Interviewer: A phenylalanine sits on a strand in the site we are looking at, on a DUF559 domain-containing protein from Branchiibius sp. NY16-3462-2.

The target sequence is: MGEAGIAVVAQFVVPGTARWTRDGKGYRTDFRVVGTRVLVEFDGATKYDEPGALWREKLREDRIRSLGWIVVRLTWSDLFHGRAAAKVRAALAMAS

The starting minibinder is: SIEKFIEEQVKKIIEAKKNGTSVVLVFTKKDLEQIAKYFGVKPDDLLNGNILYKMYAKYKAAQ

The two are predicted to dock like this:
Amino acid sequence: MGEAGIAVVAQFVVPGTARWTRDGKGYRTDFRVVGTRVLVEFDGATKYDEPGALWREKLREDRIRSLGWIVVRLTWSDLFHGRAAAKVRAALAMAS
Amino acid sequence: SIEKFIEEQVKKIIEAKKNGTSVVLVFTKKDLEQIAKYFGVKPDDLLNGNILYKMYAKYKAAQ
């Protein structure tokens, strides 16, 4: 198989997470790499202004990982310094 | 043409979120190169984040 490109699921809802959300709809993520357990999430510089926001996001992420998902969180620094591709490639190598 | 392709992908994301669903987006290597050129970023595979970030930002601006 040659490198033909990539397919992602945008707005992927993680199965089995409904019970942790108020609306029962589960955790919605930015992108999933099709055919893998790899999720890619983009982290904004100012997302965690409120008290408790960091803890809620950490809890959400831990819960997603507990179900066997590999979560790649990409920061502005990762994008600026060109580290994003290596992080995603490493995660893909870990996925079955 | 590439602008229209990008708009179509962003529209799919908006519709998926509005409907409470998900959507598969498929990009060839050529698609990724053209999108990267349009946004003025290095051509990388989609998974390096630059292209996904730009698509995400355009999606947010369309909200």
């Amino acid at each position: 198989m040659g490198e033909a490109g990539i397919a992602v699921v945008a707005q992927f809802v993680v199965p089995g997470t409904a019970r942790w959300t108020r609306d029962g709809k589960g955790y919605r993520t930015d992108f999933r790499v099709v055919g893998t357990r790899v999720l890619v999430e983009f982290d904004g510089a100012t997302k965690y202004d409120e008290p408790g926001a960091l803890w809620r996001e950490k809890l959400r992420e831990d819960r997603i990982r507990s179900l066997g998902w590999i979560v790649v969180r990409l920061t502005w620094s990762d994008l600026f310094h060109g580290r994003a591709a290596a992080k995603v490639r490493a995660a893909l190598a870990m996925a079955s | 043409s590439i602008e229209k392709f990008i708009e179509e992908q962003v529209k799919k994301i908006i519709e998926a979120k509005k409907n409470g669903t998900s959507v598969v987006l498929v990009f060839t290597k050529k698609d990724l190169e053209q999108i990267a050129k349009y946004f003025g970023v290095k051509p990388d595979d989609l998974l390096n984040g630059n292209i996904l970030y730009k698509m995400y930002a355009k999606y947010k601006a369309a909200q």

How do they meet?

Designer: That phenylalanine, target F42, touches the binder's third helix, while the binder's strand pairs with the backbone of target I6, V8 and A10. All structures and binding effects here are computed, not measured. Each variant is compared with the parent sequence, the best design so far, which changes only when a variant improves on it.

Interviewer: What do the binder substitutions L25D and Y53I do together?

Designer: L25, in the strand, pairs with target V8 and touches A10; Y53, in the third helix, rests against target F42 and L79. The pair is predicted to diminish binding greatly. No reliable complex emerges, and neither substitution can be blamed individually.

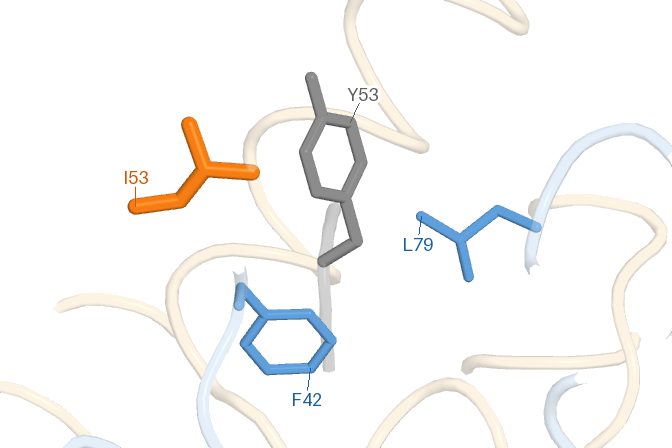
Y53I is overlaid on the earlier pose near target F42 and L79, with the old side chain gray, the new one orange and target residues blue. Throughout, dashed lines are the polar contacts of just the one model drawn; a bond that most other predictions lack is treated as absent in the text.

Interviewer: And Y53K alone?

Designer: This replaces the same ring beside target F42 and L79, and the predicted effect is strongly negative. The binder has no dependable placement, probably because a charge suits that hydrophobic patch poorly.

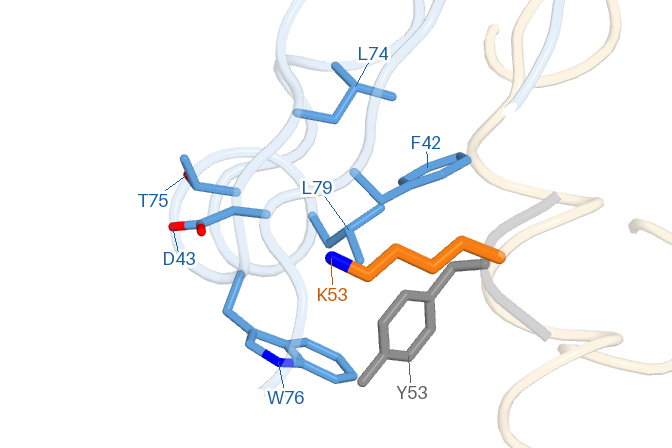
Y53K is shown with target residues including F42, W76 and L79.

Interviewer: What about K54F, next door?

Designer: K54 has no consistent target contact. The substitution is predicted to boost binding and joins the parent sequence. F54 has no consistent partner here either, so the contacts leave the gain unexplained.

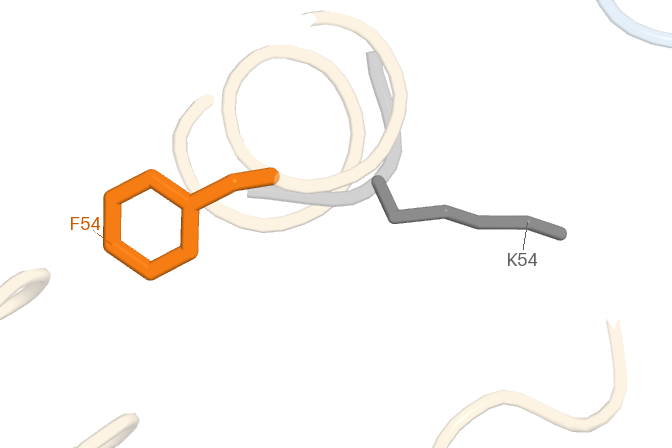
K54F is shown with the old binder overlaid on the new pose.

Interviewer: How do D45W and K58R fare?

Designer: Both original residues form salt bridges, loop residue D45 with target R89 and third-helix K58 with target D30. The variant is computed to be unfavorable. Neither replacement keeps a lasting contact, so losing one or both bridges is the likely cost, even though arginine preserves the positive charge.

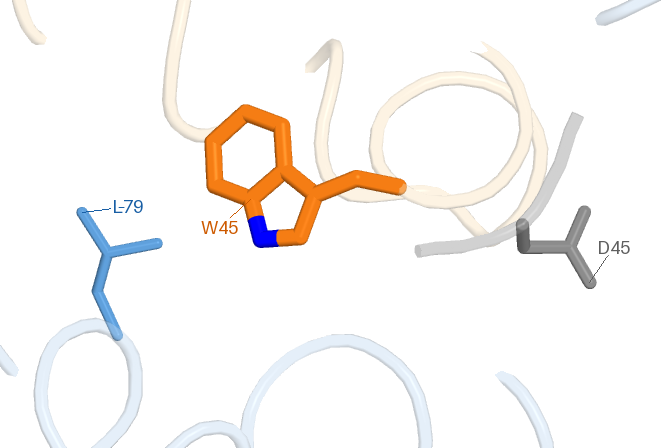
D45W is shown near target L79, with the old binder overlaid on the new pose.

Interviewer: What happens with N48T?

Designer: N48, in the third helix, lies against target V88. Predicted binding is essentially unchanged, and N48 stays. Threonine touches target I6 as well as V88, so an added contact need not bring a gain.

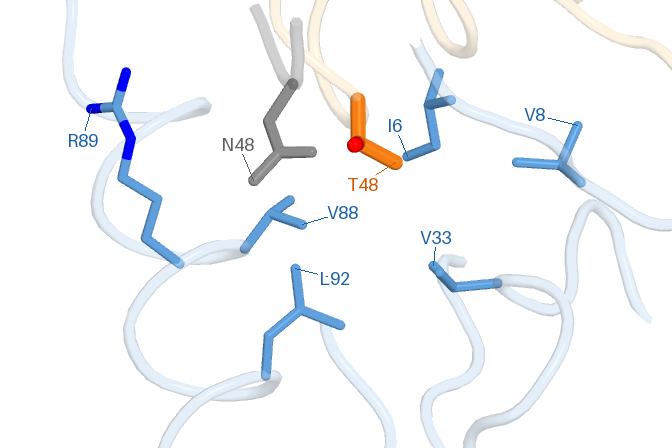
N48T is shown with target residues including I6, V88 and R89.

Interviewer: And K29Y with M55E?

Designer: K29, in the second helix, grazes target G5, while M55, in the third, leans on target F42. Together they are predicted to diminish binding sharply. No convincing complex forms in the model. A carboxylate beside the aromatic ring is a plausible cause, but the substitutions are not separated.

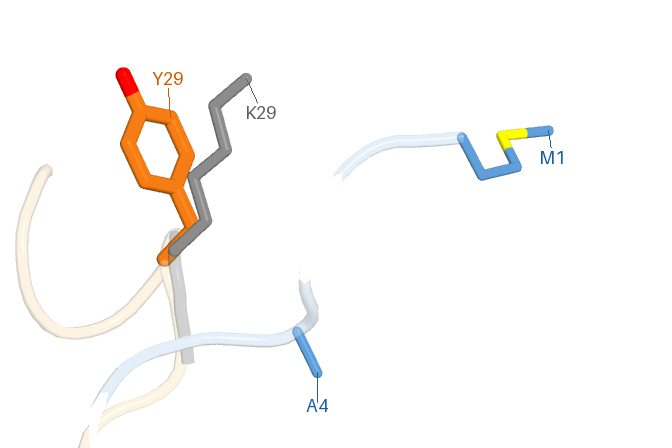
K29Y is shown with target M1 and A4.

Interviewer: What does V24T do?

Designer: V24, in the strand, lightly brushes target V8 and V9. The predicted effect is negative. Threonine keeps those faint contacts and adds another with target V34, which offers no clear explanation.

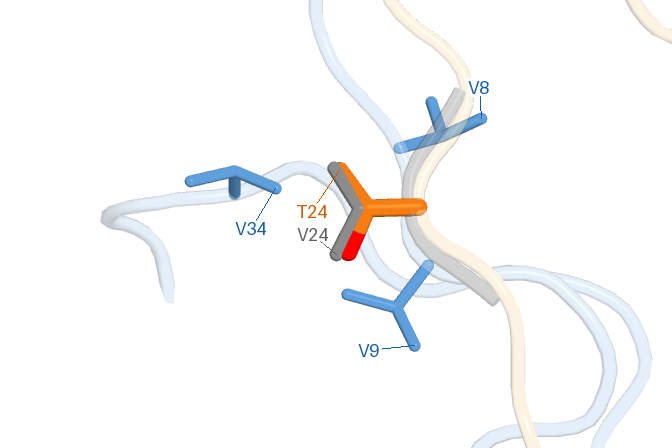
V24T is shown with target V8, V9 and V34.

Interviewer: How about Y56L?

Designer: Y56 is another third-helix residue against target F42. Its replacement is computed to be highly unfavorable. Leucine loses the contact and the binder shifts, bringing its L25, N48 and N50 against target V8, L92 and A85, respectively. The shorter side chain may lack the reach to hold the earlier arrangement.

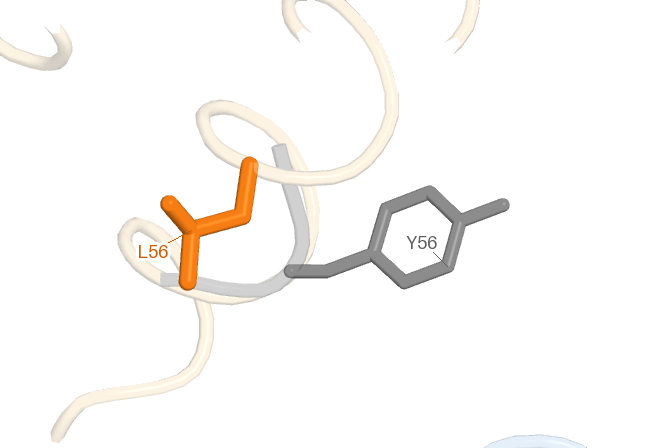
Y56L is shown with the old binder overlaid on the new pose.

Interviewer: What comes of L25I with D44T?

Designer: L25 makes a backbone hydrogen bond with target V8, and loop residue D44 just reaches target A85. This variant is predicted to diminish binding. I25 retains the bond, while T44 has no regular partner. Such small contact changes do not reveal which substitution matters.

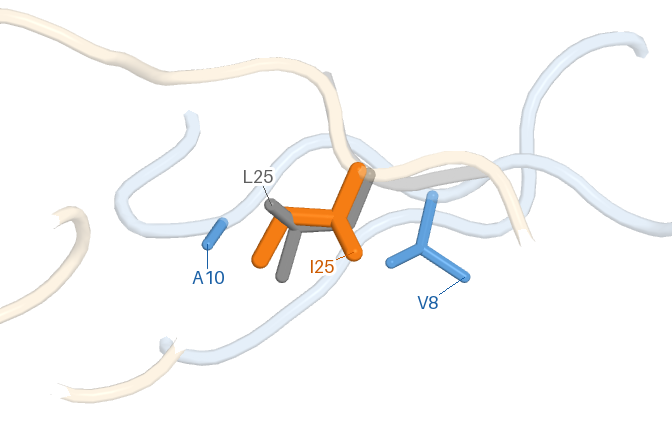
L25I is shown with target V8 and A10.

Interviewer: And F27Q?

Designer: F27, in the strand, meets target I6 through both a backbone hydrogen bond and side-chain packing. The predicted effect is severely negative. The binder adopts a different pose, with Q27 only skimming target G5. The hydrophobic ring may help keep the strands aligned.

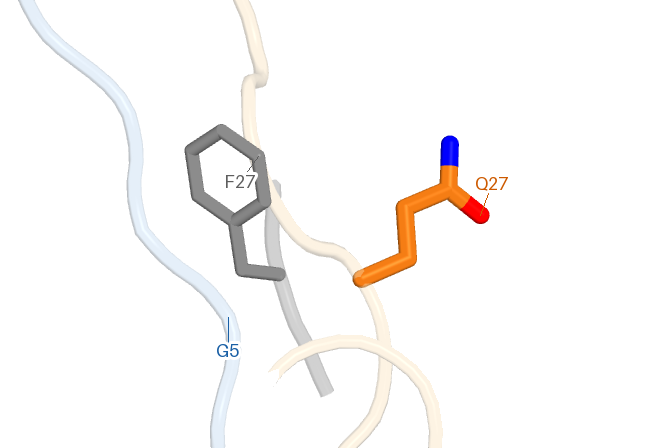
F27Q is shown near target G5, with the old binder overlaid on the new pose.

Interviewer: What about F27K?

Designer: The same contacts with target I6 are at stake. Lysine is computed to be very unfavorable. No trustworthy pose results, suggesting that its long, charged chain cannot stand in for the ring.

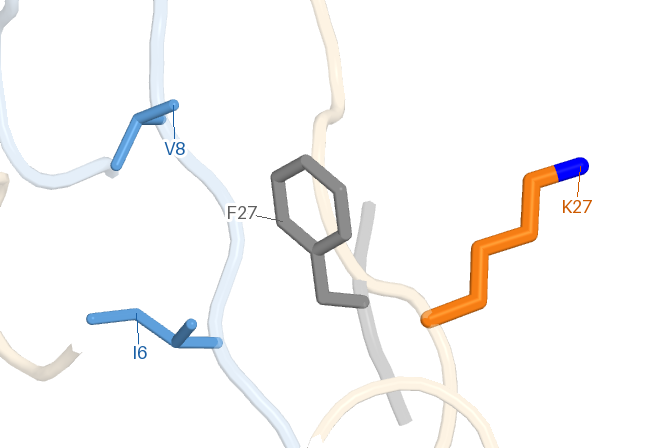
F27K is overlaid on the earlier pose beside target I6 and V8.

Interviewer: How does K58Q fare?

Designer: K58 pairs its charge with target D30, and the substitution is predicted to diminish binding. Neutral glutamine holds no persistent contact and the binder moves, which supports a useful role for that salt bridge.

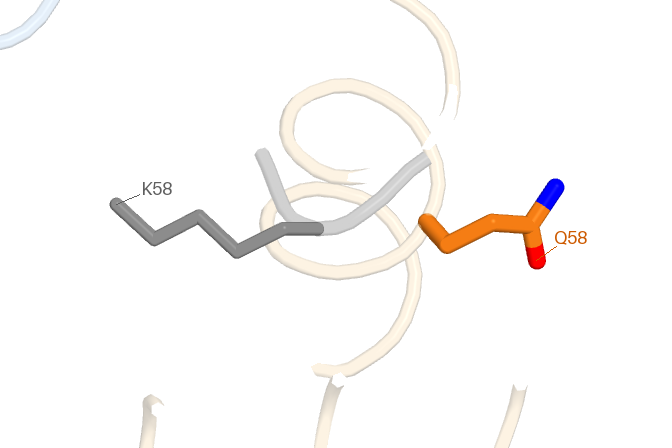
K58Q is shown with the old binder overlaid on the new pose.

Interviewer: And A16S with D44Y?

Designer: A16, in the first helix, sits against target Q11, while D44 brushes target A85. The predicted effect is negative. S16 still meets Q11, Y44 grazes target R89, and the pose shifts, with binder L25 settling against target V8. These contacts point to no single cause.

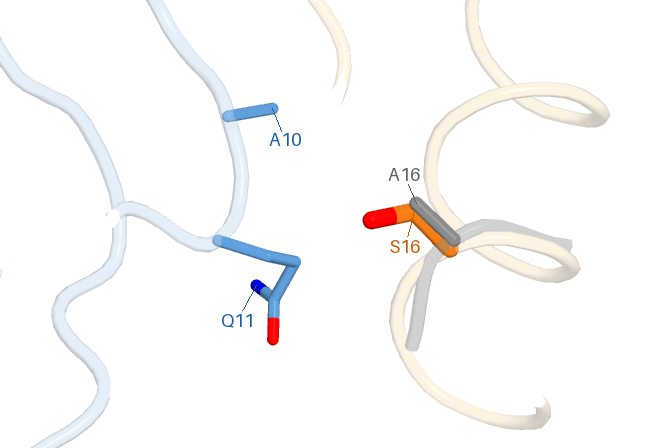
A16S is shown with target A10 and Q11.

Interviewer: What does F27P do?

Designer: Again F27 starts out bonded to and packed against target I6. Proline is predicted to diminish binding drastically, leaving no credible pose. It lacks the backbone amide hydrogen used in strand pairing, though losing the ring, as with glutamine and lysine, may be enough.

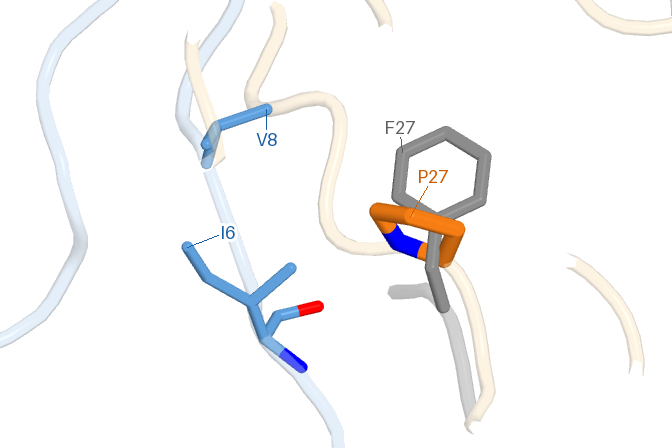
F27P is overlaid on the earlier pose beside target I6 and V8.

Interviewer: What about N50I?

Designer: N50, in the third helix, has no lasting target contact in the parent sequence. Isoleucine is computed to be favorable and is carried forward. It nestles against target I6 and V8, probably covering hydrophobic surface that suits asparagine poorly. The pose shifts too: binder L47 gains target I6 and A85, while binder F27 stops packing against I6.

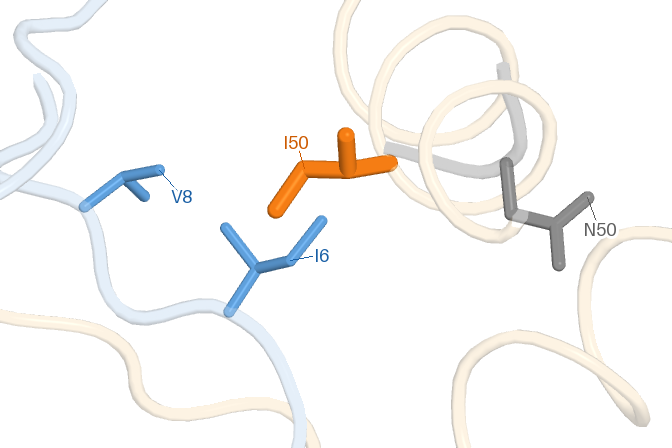
N50I is shown with target I6 and V8, with the old binder overlaid on the new pose.

Interviewer: How does V24T fare alongside Y53L?

Designer: V24 still brushes target V8 and V9, while Y53 now has no consistent partner. The predicted effect is positive, and both enter the parent sequence. T24 adds a faint touch on target V34, and L53 makes no stable contact. Elsewhere, binder I50 gains target F31, binder K58 trades a hydrogen bond to target F42 for packing, and binder I13 leaves target A10 and Q11. V24T alone is computed to be unfavorable, but in an earlier parent sequence, so Y53L cannot take sole credit.

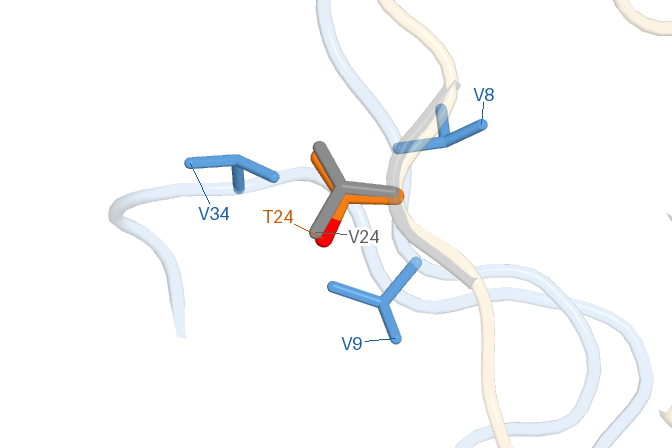
V24T is shown beside target V8, V9 and V34.

Interviewer: And A16L with K17M?

Designer: Both first-helix residues rest against target Q11. The predicted effect is neutral, so neither substitution is kept. M17 retains that contact, while L16 only skims target A10 and Q11. New packing elsewhere, including binder L46 against target I6, may offset the loss of hydrogen bonds from binder G20 and T21 to target R28.

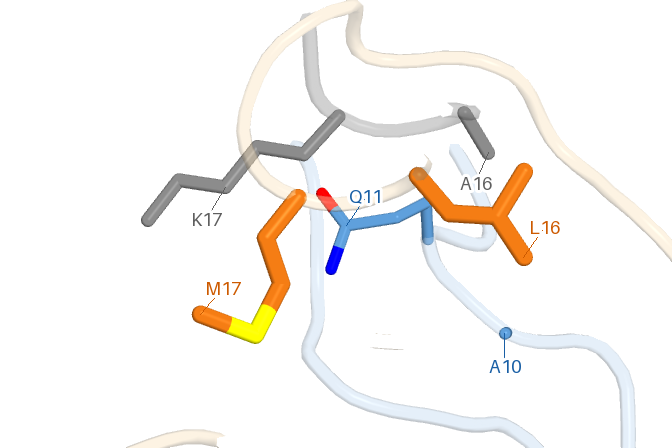
A16L and K17M are shown with target A10 and Q11.

Interviewer: Which design is best overall?

Designer: The one carrying V24T, N50I, Y53L and K54F, which together are predicted to boost binding greatly over the start.

Its sequence is: SIEKFIEEQVKKIIEAKKNGTSVTLVFTKKDLEQIAKYFGVKPDDLLNGIILLFMYAKYKAAQ

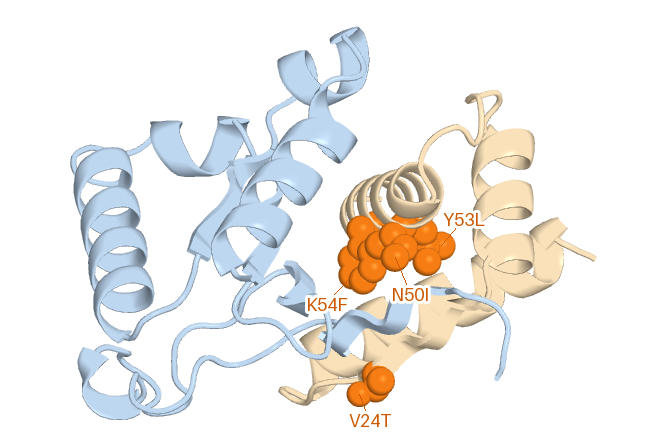
The final complex shows the target in pale blue and the binder in pale orange, with side chains that differ from the start as orange spheres.

Interviewer: What does this target want from a binder?

Designer: The predictions favor a paired strand beside a hydrophobic helix face. Binder V23, L25 and F27 bond to the backbone of target A10, V8 and I6, with phenylalanine preferred at 27. Binder L47 and I50 supply aliphatic side chains around target I6, while binder I51, F54 and M55 gather around target F42. In the final model, F54 also reaches target V8, A10 and F31.

Polar contacts complete the site. The predictions favor keeping an acid at binder position 45 for target R89 and lysine at 58 for target D30. The binder's loop from G20 to S22 adds hydrogen bonds to target R28 and Q11.

They argue against putting charges on the hydrophobic patch around target F42 and L79, against glutamine, lysine or proline at binder position 27, and against trimming binder Y56 to leucine. Because the pose moves as the sequence changes, each preference belongs to the parent sequence in which it appears.